# Designing a nanobody against a Bacillota ABC transporter

This site on an ABC transporter from Bacillota poses a mixed chemical problem. Its strands, helix and adjoining loop place hydrophobic side chains beside polar and charged ones, so a binder must cover greasy patches without depriving their neighbours of hydrogen-bond partners.

Target sequence: MGDIRFEGISKSFGGVAAVNGLNLTISEGEIYALLGHNGAGKTTTLRLLLGLLEPDDGTVTVFGSHPIKDGSTVRGMCGVLSEDVGLYESMTVLDNLMYYADIYGMSRAESDGRIDELLRTFAMQDKKRALVKGLSTGMSKKTALIRAMLHNPRILILDEPTNGLDPVSTADLRAMLLRLAKEQGTTIIMTTHNLEEVQKICDKITVLRHGQNIFTGLIAALEDSGHYMERGQFSLEKLYMELEQGAGRK

Starting nanobody (VHH): EVQLVESGGGLVQAGDSLRLSCTASGRTLSDYATAWFRQAPGKEREFVSVIDELNGNIDYADSVRGRFSISADSAKNTVYLQMNSLKPEDTAVYYCAVGPPGYLYGYIRAKEYHHWGQGTQVTVSS

Predicted starting complex, target first:
Amino acid sequence: MGDIRFEGISKSFGGVAAVNGLNLTISEGEIYALLGHNGAGKTTTLRLLLGLLEPDDGTVTVFGSHPIKDGSTVRGMCGVLSEDVGLYESMTVLDNLMYYADIYGMSRAESDGRIDELLRTFAMQDKKRALVKGLSTGMSKKTALIRAMLHNPRILILDEPTNGLDPVSTADLRAMLLRLAKEQGTTIIMTTHNLEEVQKICDKITVLRHGQNIFTGLIAALEDSGHYMERGQFSLEKLYMELEQGAGRK
Amino acid sequence: EVQLVESGGGLVQAGDSLRLSCTASGRTLSDYATAWFRQAPGKEREFVSVIDELNGNIDYADSVRGRFSISADSAKNTVYLQMNSLKPEDTAVYYCAVGPPGYLYGYIRAKEYHHWGQGTQVTVSS
């Protein structure tokens, strides 16, 4: 099956529901955003997808595989960029990438070729031998993204990928994500508060509140509707603000 | 760009059933909220039913709840309205309409829908 499905998923911690009857579907090759305030259930949802948490109720399937039962298969399909990039700061860019390529079981020849390809793609060739400690935030995120792409995952999961980036670095990341999804068919799932970037890059959004899906929409269909307009153009920010004010209306 | 065509209307007697169809071209109906509205002579268009698959929402006007059901067949890009236990008060032109998925103000206001079909007449004799 060419989708990721959450069907009635619930998960609580200490009697507090982090996710409560969640339904969502993400199609293969889609650029998808999971939106909401901190505590809305975004991180828990991603952990359920990855099989790092077992749900209390409901089912998750990832291209037909079960995240718990088929955990190695599901995690092998995924590359993850966490908000905390988790690079070894006293190692070079190359050393970090070679370390993780080895963990993925890649041969020396595969690793060398793949790393060089990714460094070219992200325009990071001049940083290959630089210590991570000395990199800008943008260069550290590019390095972590390269790490996430080493094993050529079908799904790329990004937690606040543009946070802390200047406008040029944000535009570079956006262009790369569009190429990965539109040219290579990578499914991209991101959590972010950067609504401007979501509007520019994403196909579909889901807004969470208190662990529940309160809105799902395709950006193209929303743009076609003539609603949520600001200065004659669709505005995701306007939609989001109206959701904050008007949730629960008929 | 989106073209909606309703069919299945007709003349029936009170208590009868009809099934209306709304078939779309140009866009996939499951990407939108798809609704049925109806307009009786001399009256305003009124909300009948809606399906919004992306958000898992189905709703009905109180006047038809329990008698009408809405469903979709994505393979045919078609939305159906099954109308059972028809009454003379159900006599109207029935319109299919699409609006934004997950619309915040609910689904009941006709002005919020941006593509409309031509309508199909349903007449229920007593």

All structures here are computer models, and the binding outcomes are predicted from them rather than measured. Numbering runs sequentially along each chain, with no antibody scheme. Target residues are marked as such, and all others are the nanobody's. Each candidate is compared with the baseline, the best design so far.

At the start, all three binding loops meet the target. In CDR1, D31 lies against target L218, and Y32 reaches the helix. In CDR2, L54 and N55 meet target T216. In CDR3, P100, P101, E112 and H114 gather around target L222, S225 and H227.

## Candidate 1

Q: What does Y32A do in CDR1?

A: Computed binding goes down sharply. Y32 rests against target A221 and hydrogen-bonds to target D224. Alanine has neither ring nor hydroxyl, and the model finds no reliable placement for the nanobody, suggesting that tyrosine anchors this loop.

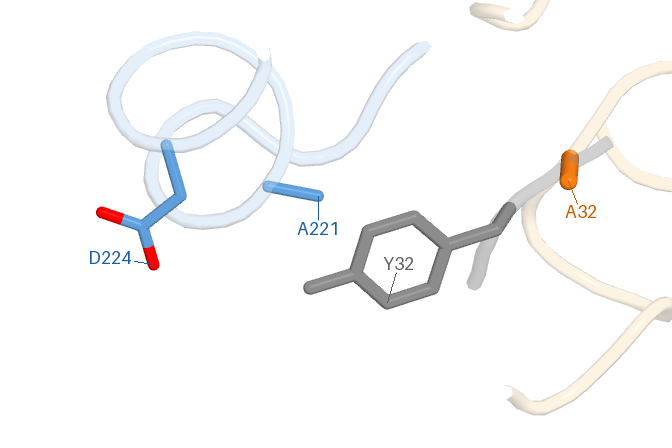
Y32A beside target A221 and D224, with the old side chain gray, the new one orange and target residues blue. The close-ups each come from a single predicted structure, whose polar contacts are dashed; only those that persist from model to model count as bonds in the text.

## Candidate 2

Q: How does G56R+Y105Q fare?

A: The predicted effect is positive, and this becomes the baseline. G56 has no lasting contact, whereas R56 forms a salt bridge with target E7 and a hydrogen bond to target N23. Q105 gives up tyrosine's hydrogen bond to target E242, and L104 leaves target L243. Arginine's reach and charge plausibly outweigh those losses, though neither swap is tested alone.

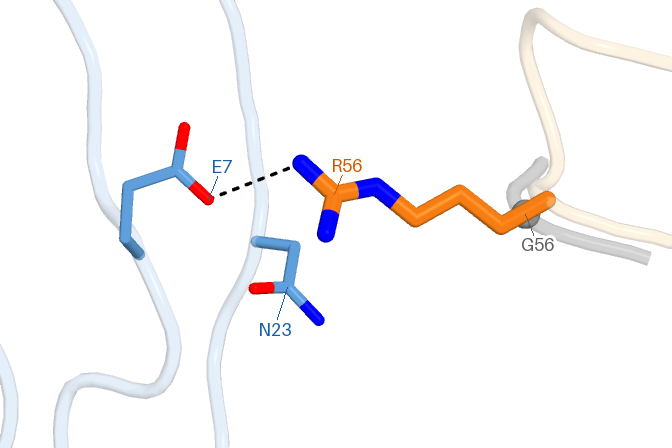
G56R with target E7 and N23.

## Candidate 3

Q: What follows from D31E?

A: The predicted effect is strongly negative. D31 sits against target L218, but with glutamate no dependable complex emerges. The charge is unchanged, so the extra methylene may spoil a close fit or the loop's shape.

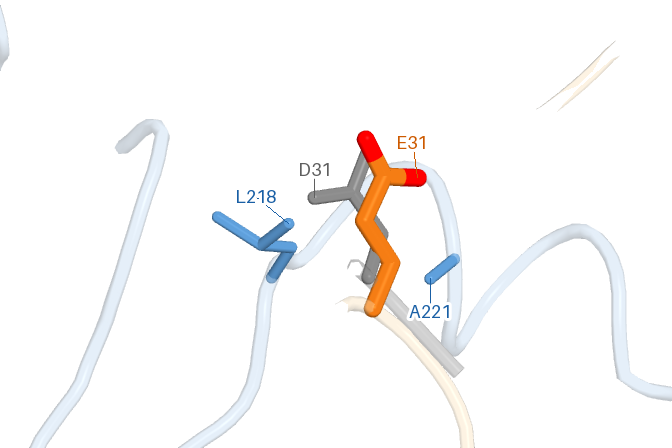
D31E near target L218 and A221.

## Candidate 4

Q: What happens with D31W+Y32H?

A: Computed binding falls steeply. The original pair touches target L218, A221 and D224, while the variant cannot be placed with confidence. Tryptophan may be too bulky, and histidine too short to replace tyrosine's hydrogen bond.

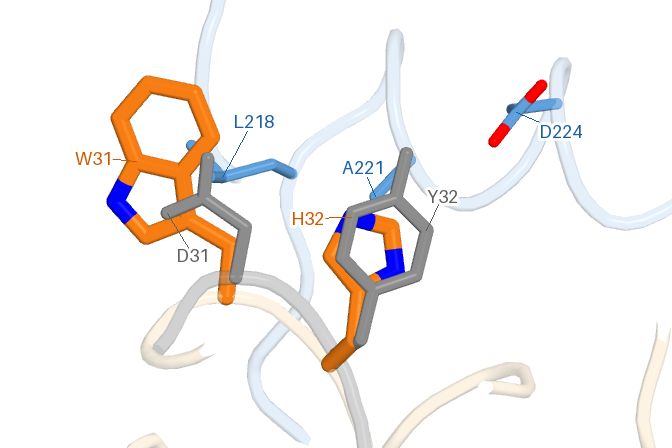
D31W+Y32H laid onto the earlier design's pose, with target L218, A221 and D224.

## Candidate 5

Q: How does G102N+Y103R play out in CDR3?

A: It has a large negative predicted effect. G102 only grazes target F215, while N102 hydrogen-bonds to target Y228. Position 103 moves from target H227 and Y228 to target I214 and the backbone of target N213. L104 gains contact with target E242 and L243, but P101 loses target L222. The new contacts seem not to repay the rearrangement.

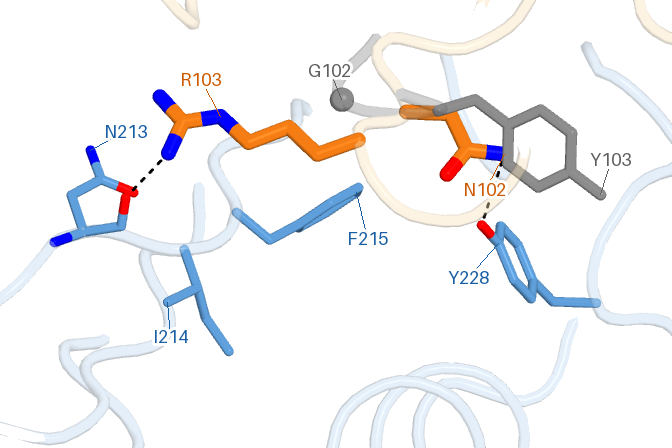
G102N+Y103R with target N213, I214, F215 and Y228, the old binder laid onto the new pose.

## Candidate 6

Q: What comes of Y32S+H114V?

A: Computed binding drops far below the baseline. Y32 and H114 both hydrogen-bond to target D224 in the baseline, and H114 also touches target S225. Serine is probably too short, and valine's side chain cannot hydrogen-bond. The variant has no convincing bound position.

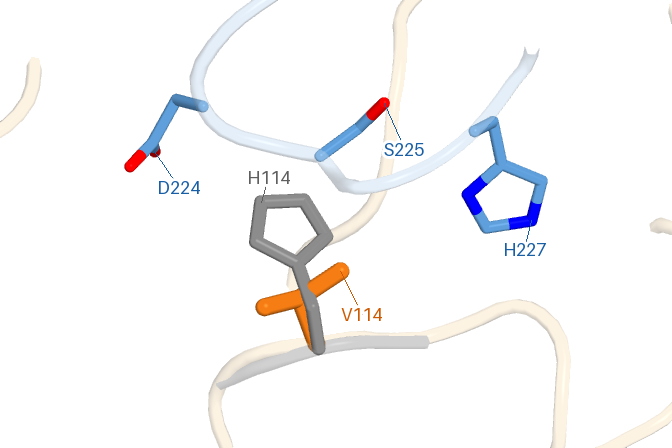
H114V laid onto the earlier design's pose, near target D224, S225 and H227.

## Candidate 7

Q: What does L104R+I108P do in CDR3?

A: Computed binding goes up, and both swaps join the baseline. Neither position holds a steady target contact before or after, and Y103 loses target Y228, so the contacts do not explain the gain. Proline may restrain the loop, but that is conjecture.

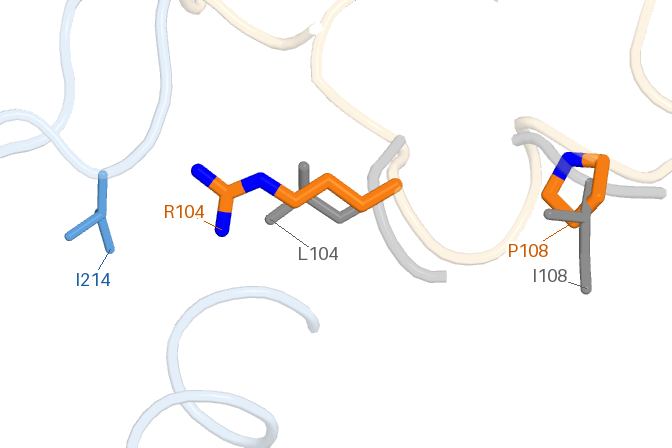
L104R+I108P with target I214.

## Candidate 8

Q: How does P100A fare?

A: The predicted effect is about neutral, and the baseline keeps proline. P100 rests on target S225 and H227, which alanine only brushes. E112 also loses its packing against target H227. Snug contact here appears dispensable.

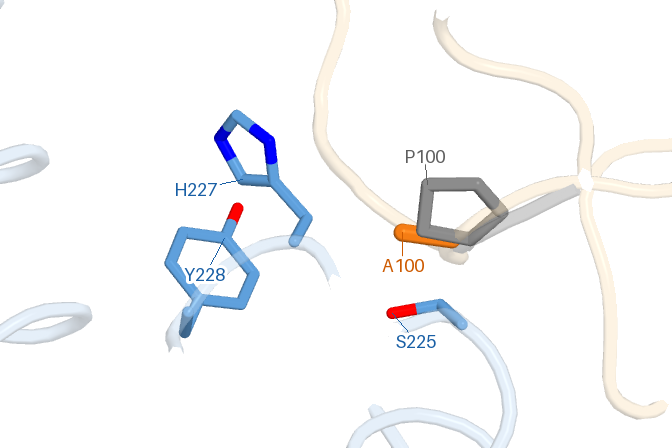
P100A beside target S225, H227 and Y228.

## Candidate 9

Q: What happens with Y103L?

A: Computed binding rises, making this the new baseline. Tyrosine lies against target H227, while the smaller leucine hardly reaches it. Elsewhere, L54 gains contact with target L218 and P101 with target G217, although R56 nears the like-charged target R5. Leucine may let the nanobody settle more closely onto the strand.

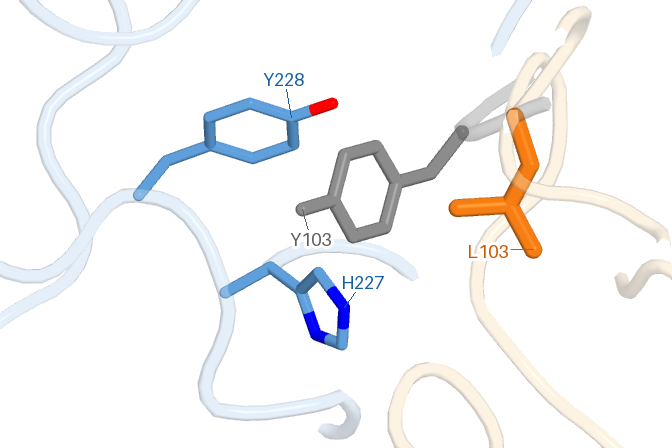
Y103L with target H227 and Y228.

## Candidate 10

Q: What follows from R104W+H114M?

A: The predicted effect is heavily negative. R104 skims target N213 and I214, whereas tryptophan finds no lasting partner. M114 still touches target S225 but loses histidine's hydrogen bond to target D224. The packing gained in candidate 9 also disappears. Either swap could be responsible.

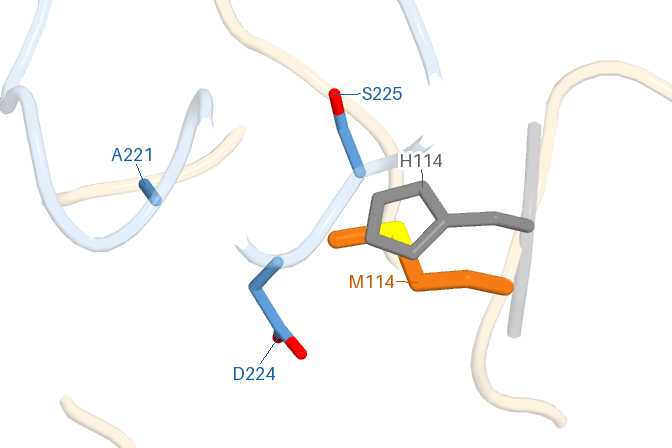
H114M near target A221, D224 and S225.

## Candidate 11

Q: What comes of Y32L+H115F?

A: Computed binding plunges. H115 in the baseline merely grazes target D224, while Y32 hydrogen-bonds to it, and the variant yields no trustworthy complex. Leucine cannot make that bond, so losing tyrosine is the likelier cause, in line with candidate 1.

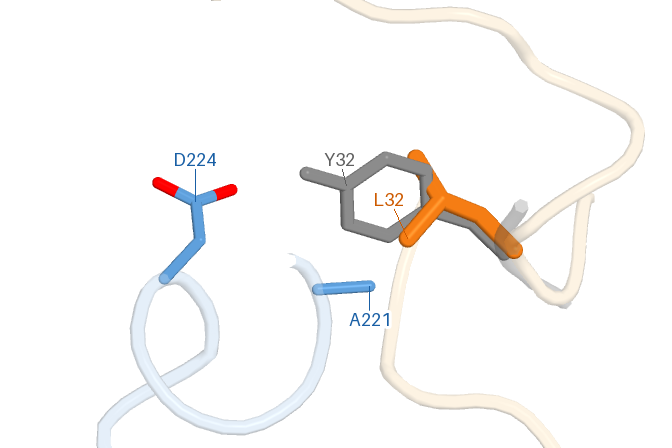
Y32L laid onto the earlier design's pose, beside target A221 and D224.

## Candidate 12

Q: How does R56P+R104Y play out?

A: The predicted effect is large and negative. Proline gives up arginine's contacts with target E7 and N23, and P101 leaves target G217. Y104 gains a hydrogen bond to the backbone of target I214 and touches target K250, while H115 bonds to target D224. These additions apparently cannot make up for the losses, which include a salt bridge.

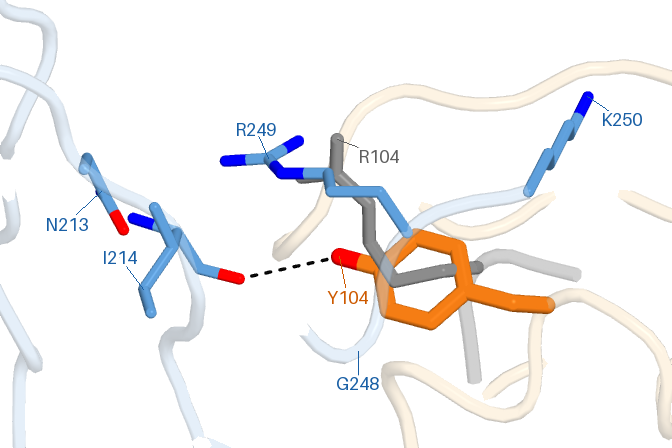
R104Y with target N213, I214 and K250.

## Candidate 13

Q: What does P101Y+E112V do?

A: It sends computed binding sharply down. P101 fits against target G217 and L222, and E112 hydrogen-bonds to target H227 through both backbone and side chain. The variant's placement is uncertain. Tyrosine may crowd proline's niche, and valine removes a hydrogen-bonding carboxylate.

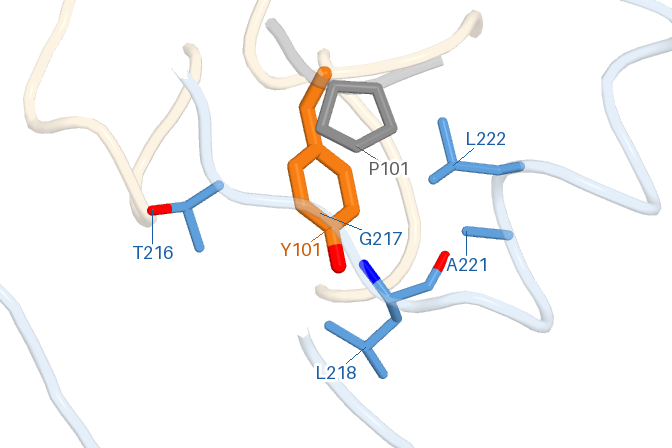
P101Y laid onto the earlier design's pose, near target G217, L218 and L222.

## Candidate 14

Q: How does L103T+Q105Y fare?

A: Computed binding ends up much lower. Position 103 trades a glancing contact with target H227 for one with target Y228. Position 105 stays unengaged, so the restored tyrosine does not recover its bond to target E242. These small shifts leave the drop unexplained.

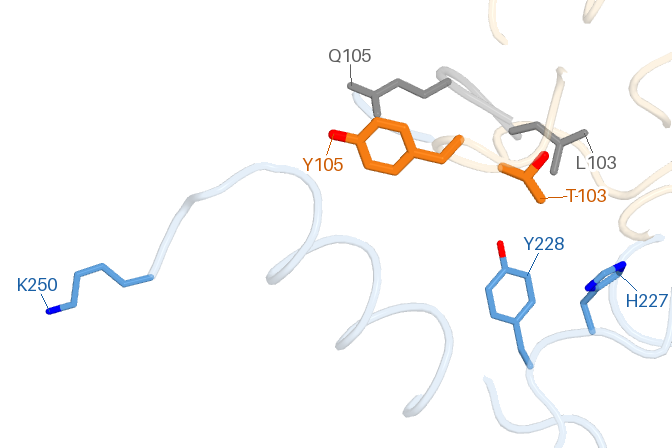
L103T+Q105Y with target H227, Y228 and K250.

## Candidate 15

Q: What happens with L103Y+R104N?

A: The predicted effect is negative. Tyrosine again leans on target H227, and N104 lacks arginine's light touch on target N213 and I214. L54 loses target L218, and P101 loses target G217. This mirrors candidate 9, supporting the idea that position 103 influences packing elsewhere, though N104 may contribute.

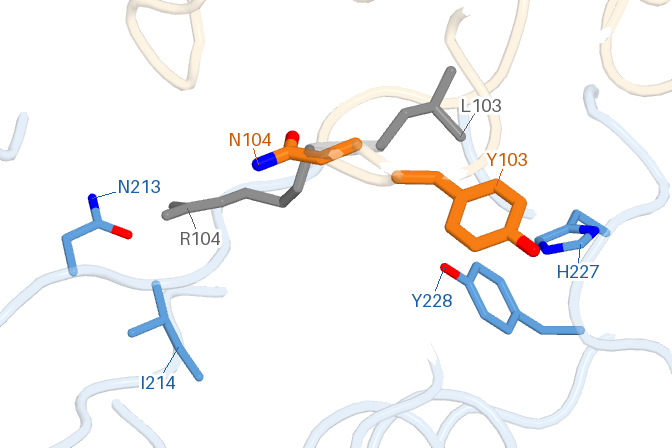
L103Y+R104N with target N213, I214, H227 and Y228.

## Candidate 16

Q: What follows from R56G+A110E?

A: Computed binding falls a long way. Glycine removes the side chain that reaches target E7 and N23, and the model no longer settles on a reliable complex. A110 has no steady contact to lose, which points toward R56G, although the added negative charge may also matter.

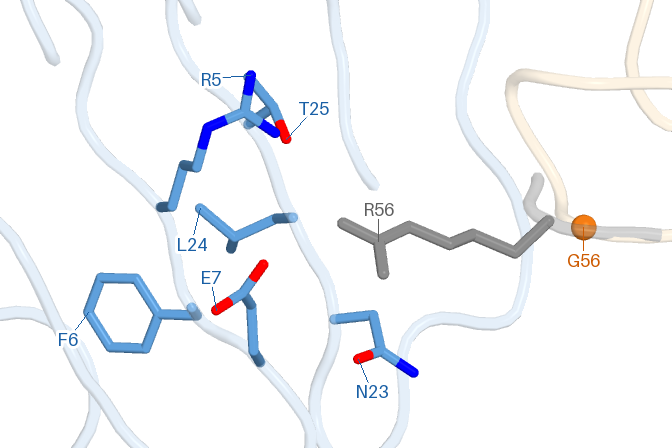
R56G near target R5, E7 and N23.

## Candidate 17

Q: What comes of R27V+P100D?

A: The predicted effect is strongly negative. Valine cannot keep the salt bridge between R27 in CDR1 and target D224. Aspartate brings a charge to where P100 meets target S225 and H227, and might be repelled by target D224. With no credible bound arrangement and both swaps made together, the cause stays open.

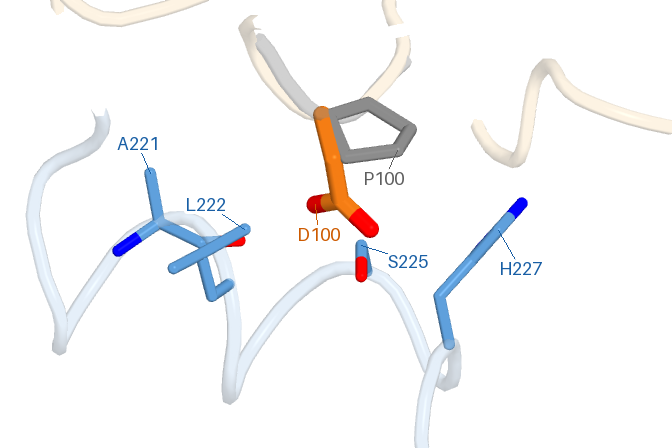
P100D laid onto the earlier design's pose, with target L222, S225 and H227.

## The resulting design

Candidate 9 is the best overall, with predicted binding far above the start. It carries G56R+Y103L+L104R+Y105Q+I108P.

Final sequence: EVQLVESGGGLVQAGDSLRLSCTASGRTLSDYATAWFRQAPGKEREFVSVIDELNRNIDYADSVRGRFSISADSAKNTVYLQMNSLKPEDTAVYYCAVGPPGLRQGYPRAKEYHHWGQGTQVTVSS

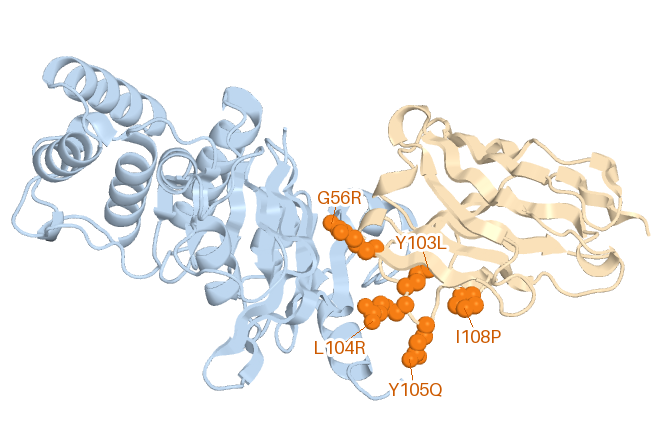
The whole final complex, with the target pale blue, the binder pale orange and side chains that differ from the start as orange spheres.

## What this target wants

The predictions favor surrounding target D224 with hydrogen-bond donors and positive charge: Y32, H114 and R27. The evidence is clearest for Y32, the only one of these changed alone. They also favor a long, positive side chain at 56, reaching target E7 and N23.

Along target T216 to L222, the favored design keeps a short D31, a hydrophobic L54, a compact P101 and N55 bonded to the target backbone. E112 supplies hydrogen bonds to target H227, while position 100 accepts proline or alanine. Leucine is preferred to tyrosine at 103. R104, Q105 and P108 arrive in paired swaps and make little direct contact, so their individual value is uncertain.

The predictions argue against enlarging D31, replacing Y32, and combinations that remove R56 or the partners of target D224. Combinations placing bulk at 101 or an acid at 100 also fare poorly. Extra CDR3 contacts are not favored when they come at the expense of the existing fit.